# Side-chain swaps in a nanobody modeled against a type III CRISPR-associated protein

## The starting complex

The starting design was a nanobody (VHH) directed at a bacterial CRISPR type III-associated protein domain-containing protein, possibly a single domain of it. All structures here were computer models, so every effect on binding is a prediction rather than a measurement.

Target sequence: MAKAKLTFEFLGYWHMGSGAGEGANLDAIVIKTKAGLPFIPGRTVKGIVRESVFSMEELGISGEESGEKLAAEGTTDKLFGKGSPDNSRFDTTFGELMFTSATLGYYMERWAGEPDNEEKRELLYQQVASTKIDNRGLADDKSLRRIEVTVPLKLTAYAESRSEGSDWISVLKAAAPLIRHIGSHRHRGLGRVLVNVEEVS

Starting binder sequence: QVQLQESGGGLVQPGGSLRLSCAASGSVSKILAMGWYRQVPGKERELVATIRLIGKTKFADSARGRFTISRGNAKNTVYLQMNNLKPEDTAVYYCWSVSLNTGLDDTWGQGTQVTVSS

Predicted complex (target, then binder):
Amino acid sequence: MAKAKLTFEFLGYWHMGSGAGEGANLDAIVIKTKAGLPFIPGRTVKGIVRESVFSMEELGISGEESGEKLAAEGTTDKLFGKGSPDNSRFDTTFGELMFTSATLGYYMERWAGEPDNEEKRELLYQQVASTKIDNRGLADDKSLRRIEVTVPLKLTAYAESRSEGSDWISVLKAAAPLIRHIGSHRHRGLGRVLVNVEEVS
Amino acid sequence: QVQLQESGGGLVQPGGSLRLSCAASGSVSKILAMGWYRQVPGKERELVATIRLIGKTKFADSARGRFTISRGNAKNTVYLQMNNLKPEDTAVYYCWSVSLNTGLDDTWGQGTQVTVSS
């Protein structure tokens, strides 16, 4: 059964908030693993990738020498599922793809869990004034809210299909370059990323 | 495996200045912070100053206001400018770095002696 490895290489500082809407104001904090490491939750990885595949589907991008579309109509729903708040029970479908969280890996997680390393793992984070993030100049320095950001680094996630015989890895490879920013405050310069997909197995 | 090479230590009179340099080589792309620690014989190594990838600095109280820390253009060289030196600043100064590998790994230089004496 085919697996894909997704790498998320952050080129700048980034902020993955703790929940929906990122509504933190006093010292907005990034989401962390139990051992205090940065990560992207698997549901968020899936959503980010889904959005890139949907964009490719809408644009009608052809990915092959034959000119055939890699993301024909319906590809996004097939791979990622279809569910919405206005769905009745008839419209819910389950997607073929399953994603892990994007993490620094098992050994780094074990290292971070050791008490002697608590001060060192704080080097992965910095607080910046939220007004520096708004490049339109609308906020006064007196707002003084701070946001926690994570250093540039590389995270790894994995994807698998519930179904066999689909060419989903080629779809993800073609869509990955459309992912340019991850996390909050993207229009203010945070979250620049390079995403790569490679087959594993 | 980062290697660190210090330079710039020596003998200086009280009130004088020295500039320490540290060049990193090897796997420098994973360095998150660099800095300086110092050690007086018989005492534990203590923080002097650190600088992070984006330039945020941290200083020990004894160094604040007298010392500055900066990075070279390539981010793999760090400088410690020490002004108004006092006899209490006499120590071996070690360059320090931390890198993101399978954990956050410390690397230490060989040390350079700074002696503040008439």
């Amino acid at each position: 059964m085919a697996k894909a490895k997704l790498t998320f290489e952050f080129l700048g500082y980034w902020h993955m908030g703790s929940g929906a809407g990122e509504g933190a104001n006093l010292d907005a904090i990034v989401i962390k693993t139990k051992a205090g490491l940065p990560f992207i939750p698997g549901r968020t990885v899936k959503g980010i990738v889904r959005e890139s595949v949907f964009s490719m589907e809408e644009l009608g991008i052809s990915g092959e020498e034959s000119g055939e579309k890699l993301a024909a109509e319906g590809t996004t729903d097939k791979l990622f599922g279809k569910g919405s708040p206005d769905n009745s029970r008839f419209d819910t479908t389950f997607g073929e793809l399953m994603f892990t969280s994007a993490t620094l890996g098992y050994y780094m997680e074990r290292w971070a869990g050791e008490p002697d390393n608590e001060e060192k793992r704080e080097l992965l984070y910095q607080q910046v004034a939220s007004t520096k993030i708004d490049n339109r100049g609308l906020a006064d320095d007196k707002s003084l809210r701070r946001i926690e950001v994570t250093v540039p680094l590389k995270l790894t996630a994995y994807a698998e299909s519930r179904s066999e015989g689909s060419d989903w890895i080629s779809v993800l490879k073609a869509a990955a370059p459309l992912i340019r920013h991850i996390g909050s405050h993207r229009h203010r310069g945070l979250g620049r990323v390079l995403v790569n997909v490679e087959e594993v197995s | 495996q980062v290697q660190l090479q210090e330079s710039g230590g020596g003998l200086v009179q009280p009130g004088g200045s020295l500039r320490l340099s540290c060049a990193a080589s090897g796997s420098v792309s994973k360095i998150l912070a660099m800095g300086w620690y110092r050690q007086v014989p018989g005492k534990e190594r203590e923080l002097v100053a650190t600088i992070r990838l984006i330039g945020k600095t941290k200083f020990a109280d004894s160094a604040r206001g007298r010392f500055t820390i900066s990075r070279g253009n390539a981010k793999n060289t760090v400088y410690l400018q020490m002004n108004n030196l006092k006899p209490e600043d006499t120590a071996v100064y070690y360059c320090w770095s931390v890198s993101l590998n399978t954990g956050l790994d410390d690397t230490w230089g060989q040390g350079t002696q700074v002696t503040v004496s008439s």

Numbering ran sequentially along each chain, with no antibody scheme. The binder's CDR3 lay on a largely helical patch: Leu100 packed against target Met108, Leu124 and Leu153, Leu104 against Met108, Trp111, Lys120 and Leu124, and Val98 against Leu123, while Asp106 formed a salt bridge with Lys120. In CDR2, Arg52 rested on target Leu123 and hydrogen-bonded to the Tyr125 backbone, Ile54 met Tyr13, and Lys56 met Gln126. Leu32 of CDR1 touched target Val151.

Each mutant was compared with the template, the best design up to that point.

## Loop contacts at the helices and target Tyr13

A33N/T102V left predicted affinity essentially unchanged, and the template was kept. Binder Ala33 had no stable contact, and Asn33 only brushed target Leu123. Thr102 had grazed target Tyr107, Met108 and Trp111, whereas Val102 grazed just Tyr107. Binder Leu104 gained packing on target Leu123, perhaps offsetting the loss of the Asp106 salt bridge.

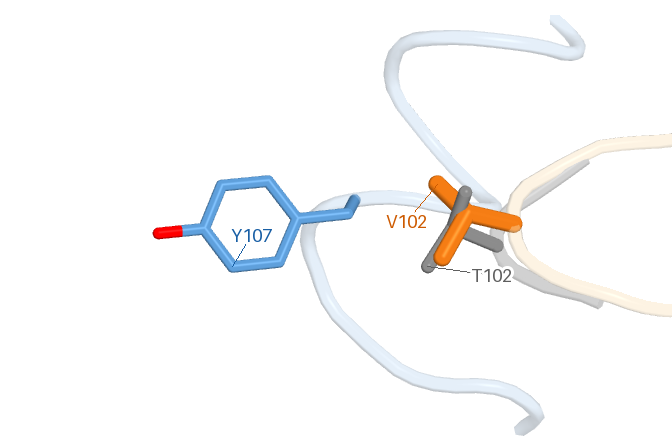
T102V near target Tyr107, with the old side chain gray, the new one orange and target residues blue. The close-ups each come from a single predicted structure, whose polar contacts are dashed; the text follows the consensus of the predictions, so the two can differ.

L53I/L104E was predicted to bind far worse and gave no reliable pose. Binder Leu53 had only skimmed target Tyr13, but Leu104 had packed among target Met108, Trp111, Lys120 and Leu124. A carboxylate in such nonpolar surroundings was probably costly, even beside a lysine, although neither swap was tested alone.

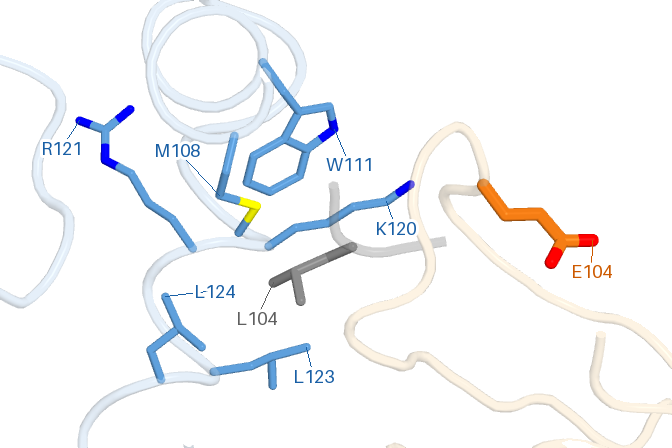
L104E, laid onto the template's pose, among target Met108, Trp111, Lys120 and Leu124.

With L53P/I54L, predicted affinity rose sharply, and this mutant became the template. Binder Pro53 skimmed target Tyr13 as leucine had, while Leu54 kept the Tyr13 packing and also reached Gln126. Binder Arg52 lost its bond to the target Tyr125 backbone. Proline may have stiffened CDR2 while leucine fitted the surface more fully, but their shares could not be separated.

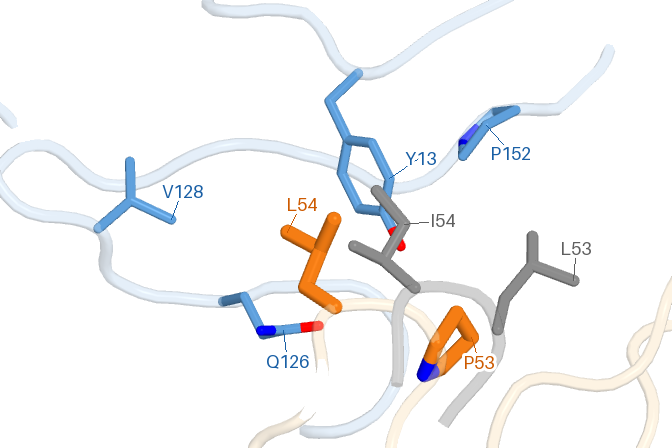
L53P/I54L beside target Tyr13, Gln126, Val128 and Pro152.

## Around target Leu123

L32F/L54I was predicted to bind much worse and adopted a different pose. In the template, binder Leu32 had packed on target Leu123 and Val151; Phe32 lay against Trp111 and Lys120 instead. Ile54 held no stable contact, forfeiting target Tyr13 and Gln126. The ring may have been too bulky for the original site.

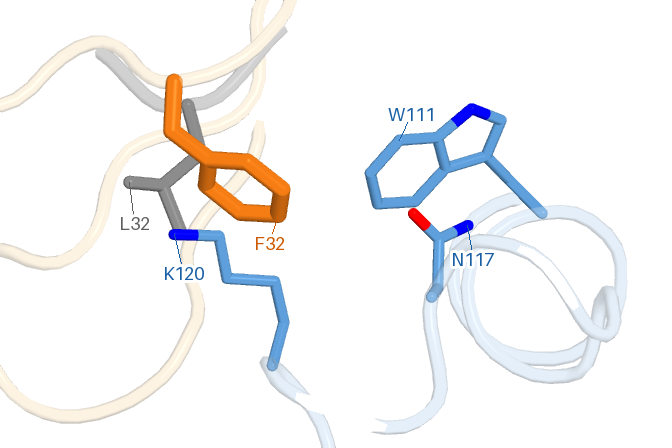
L32F with target Trp111, Asn117 and Lys120, the old binder laid onto the new pose.

Predicted affinity fell steeply for R52L/K58R. Binder Arg52 had packed on target Leu123 and hydrogen-bonded to its backbone, whereas Leu52, with no polar side-chain group, packed on Gln126. Arg58 merely brushed target Glu119, where Lys58 had lacked a stable partner. Binder Leu32 also lost target Leu123, and Leu100 lost Leu124, suggesting a wider loosening.

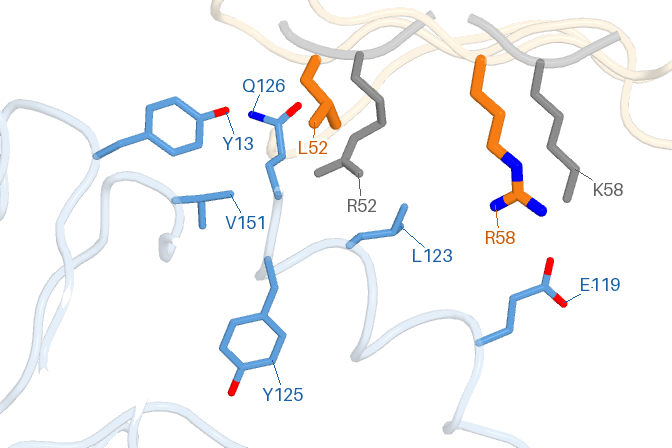
R52L/K58R with target Glu119, Leu123, Tyr125 and Gln126.

R52H/V98F, too, was predicted to bind far worse. The binder's Arg52 and Val98 had both rested on target Leu123, and the mutant yielded no dependable pose. Histidine may have been too short to reach the target backbone, or phenylalanine too large to fit.

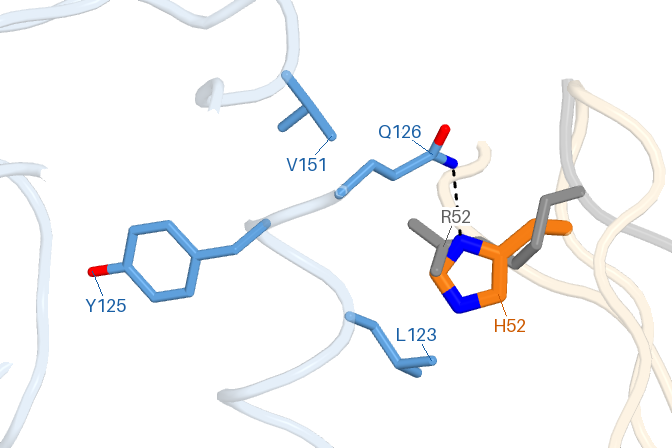
R52H near target Leu123, Tyr125, Gln126 and Val151.

For L32Y/G103F, predicted affinity dropped heavily, again without a trustworthy pose. Rings replaced binder Leu32, which had sat on target Leu123 and Val151, and Gly103, which had grazed Met108 and Trp111. Crowding at either site was plausible, as was the loss of glycine's backbone freedom.

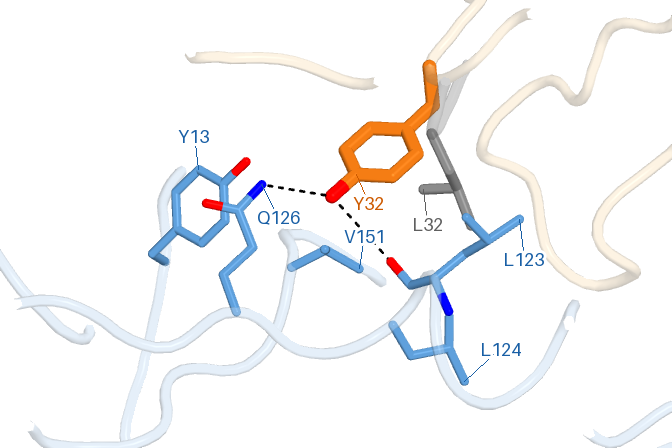
L32Y near target Leu123, Leu124 and Val151.

## The patch at target Met108 and Trp111

L54F/L104Y was predicted to bind worse. Binder Phe54 retained target Tyr13 and Gln126, adding Val128 and a backbone hydrogen bond to Gln126. Leu104 had contacted target Trp111 and Lys120 in this template; Tyr104 also covered Met108 and Leu124, and binder Lys58 paired with target Glu119. However, binder Leu100 lost target Met108 and Leu124, and the Asp106 salt bridge broke. The rings seemed to gain contacts at their neighbors' expense.

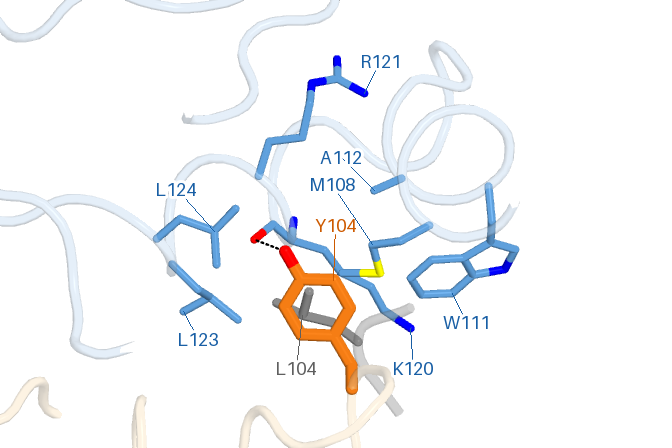
L104Y among target Met108, Trp111, Lys120 and Leu124.

V98S/L104I was predicted to bind better and became the template. Binder Ser98 only grazed target Leu123, on which valine had packed. Ile104 gave up leucine's backbone hydrogen bond to target Lys120 but packed on Met108 and Leu124 as well as Trp111 and Lys120. Binder Leu32 gained target Leu124, and Lys58 formed a salt bridge with Glu119. Together, the swaps may have let the loops settle closer.

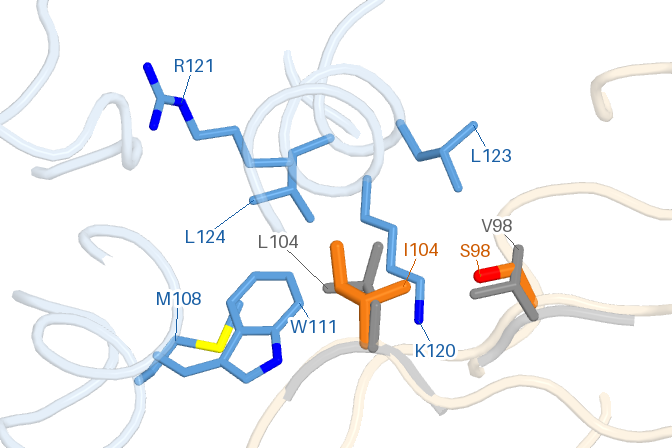
V98S/L104I with target Met108, Trp111, Lys120, Leu123 and Leu124.

Predicted affinity fell markedly with R52K/I104L. Binder Arg52 had been bonded to the target backbone at Leu123 and Tyr125; Lys52 bonded at Glu122 and Tyr125, still packing on Leu123 and now on Gln126. Leu104 withdrew from target Met108 and Leu124, and the binder's Leu32 contact with Leu124 and Lys58 salt bridge disappeared. Conserving charge and hydrophobicity was apparently not enough.

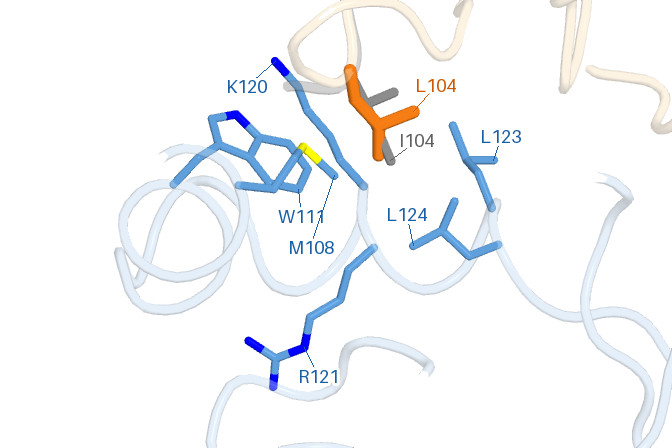
I104L among target Met108, Trp111, Lys120 and Leu124.

L54V/I104Y was predicted to bind much worse. Both new side chains kept their predecessors' target partners, and new hydrogen bonds joined binder Tyr104 and Ser98 to target Lys120, and Arg52 to Gln126. Yet binder Leu32 and Leu100 both left target Leu124. As in the earlier Tyr104 mutant, the ring may have disturbed neighboring packing.

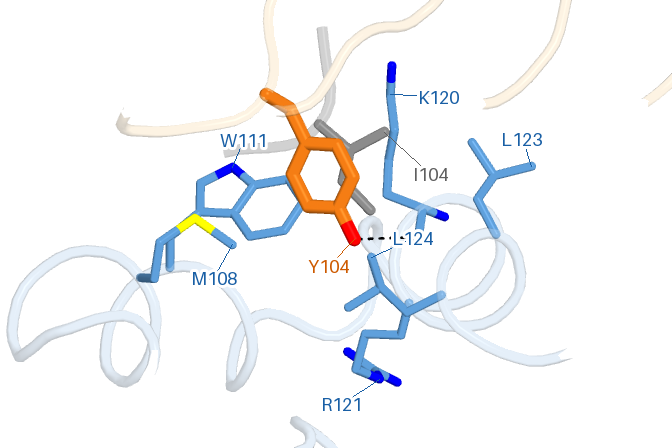
I104Y among target Met108, Trp111, Lys120 and Leu124.

## The loop surface at target Tyr13, Val151 and Leu153

P53I/L54S brought a large fall in predicted affinity. Binder Ile53 packed on target Val151, whereas proline had only skimmed Tyr13, and Leu32 lost Val151. Ser54 traded leucine's packing on target Tyr13 and Gln126 for hydrogen bonds. Binder Ile104 gained a backbone bond to target Lys120, but the Lys58 salt bridge vanished. The polar gains probably could not repay the lost nonpolar burial.

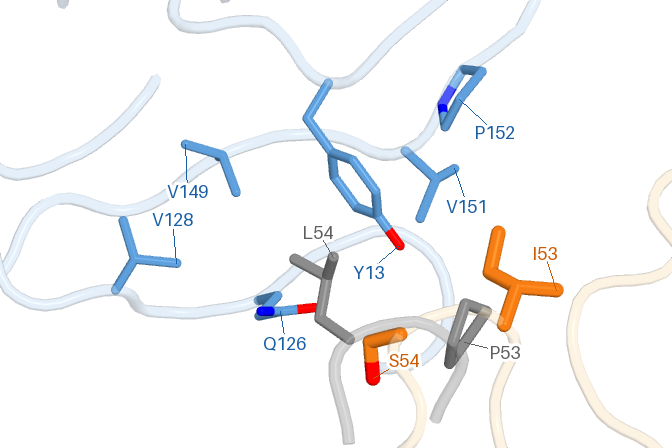
P53I/L54S beside target Tyr13, Gln126 and Val151.

L32Q/G103N was predicted to bind worse. Binder Gln32 held target Val151 but not leucine's other partners, Leu123 and Leu124, consistent with a polar amide suiting that surface poorly. Asn103 packed on target Trp111, which glycine had grazed, and Arg52 gained Gln126. Binder Leu100 lost target Met108, and Lys58 lost Glu119.

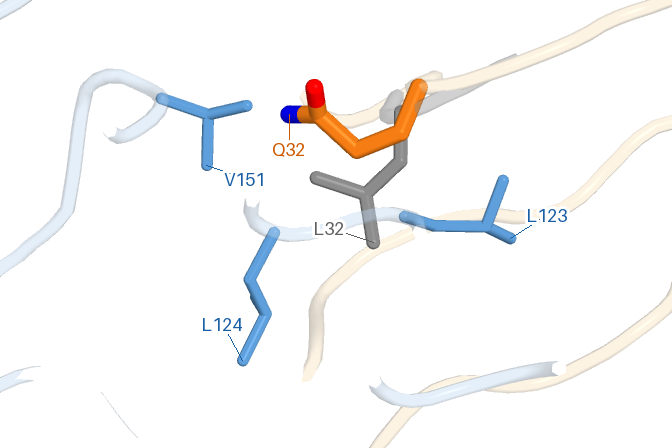
L32Q near target Leu123, Leu124 and Val151.

Predicted affinity dropped steeply for P53F/S98L, which had no reliable pose. Binder Pro53 and Ser98 had only brushed target Tyr13 and Leu123, respectively, so lost contacts explained little. Added bulk or a less constrained CDR2 may have been responsible.

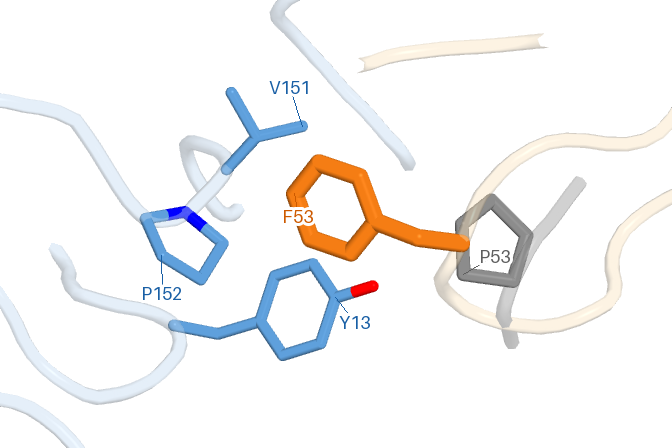
P53F near target Tyr13, Val151 and Pro152.

L54Y/L100F was predicted to bind far worse. Both rings kept the leucines' partners, with binder Tyr54 adding target Val128 and Phe100 adding the target's own Leu104. Meanwhile, binder Leu32 lost target Leu124 and Ile104 lost Met108, suggesting that the larger residues had wedged their neighbors away.

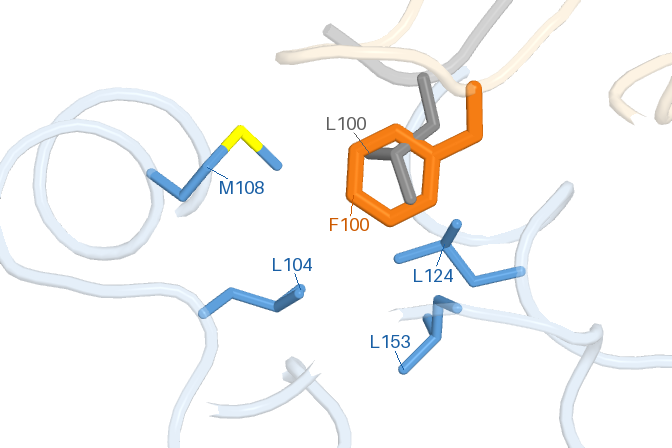
L100F among target Leu104, Met108, Leu124 and Leu153.

## The interface as a whole

The best design carried L53P/I54L/V98S/L104I. Its interface was modeled with confidence, and it was predicted to bind far better than the starting nanobody.

Final binder sequence: QVQLQESGGGLVQPGGSLRLSCAASGSVSKILAMGWYRQVPGKERELVATIRPLGKTKFADSARGRFTISRGNAKNTVYLQMNNLKPEDTAVYYCWSSSLNTGIDDTWGQGTQVTVSS

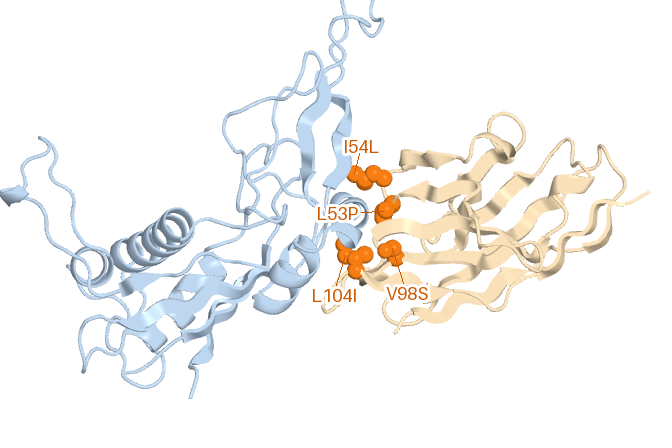
The final complex, with the target pale blue, the binder pale orange and side chains that differ from the start as orange spheres.

Because swaps came in pairs, preferences at single positions remained inferences. The predictions favored medium-sized aliphatic side chains on the target's nonpolar surface: binder Leu32 on Leu123, Leu124 and Val151; Leu54 on Tyr13 and Gln126; Leu100 on Met108, Leu124 and Leu153; and Ile104 on Met108, Trp111, Lys120 and Leu124. They favored binder Arg52 reaching the target backbone at Leu123 and Tyr125, with Lys58 and Asp106 pairing with target Glu119 and Lys120. Where the binder barely met the target, compact Pro53, Ser98 and Gly103 were preferred.

The predictions argued against replacing Arg52, against polar or charged residues at binder positions 32, 54 and 104, and against aromatic rings at every position where they were tried. Extra contacts from a larger side chain did not raise predicted affinity when its neighbors lost their hold on target Met108 or Leu124.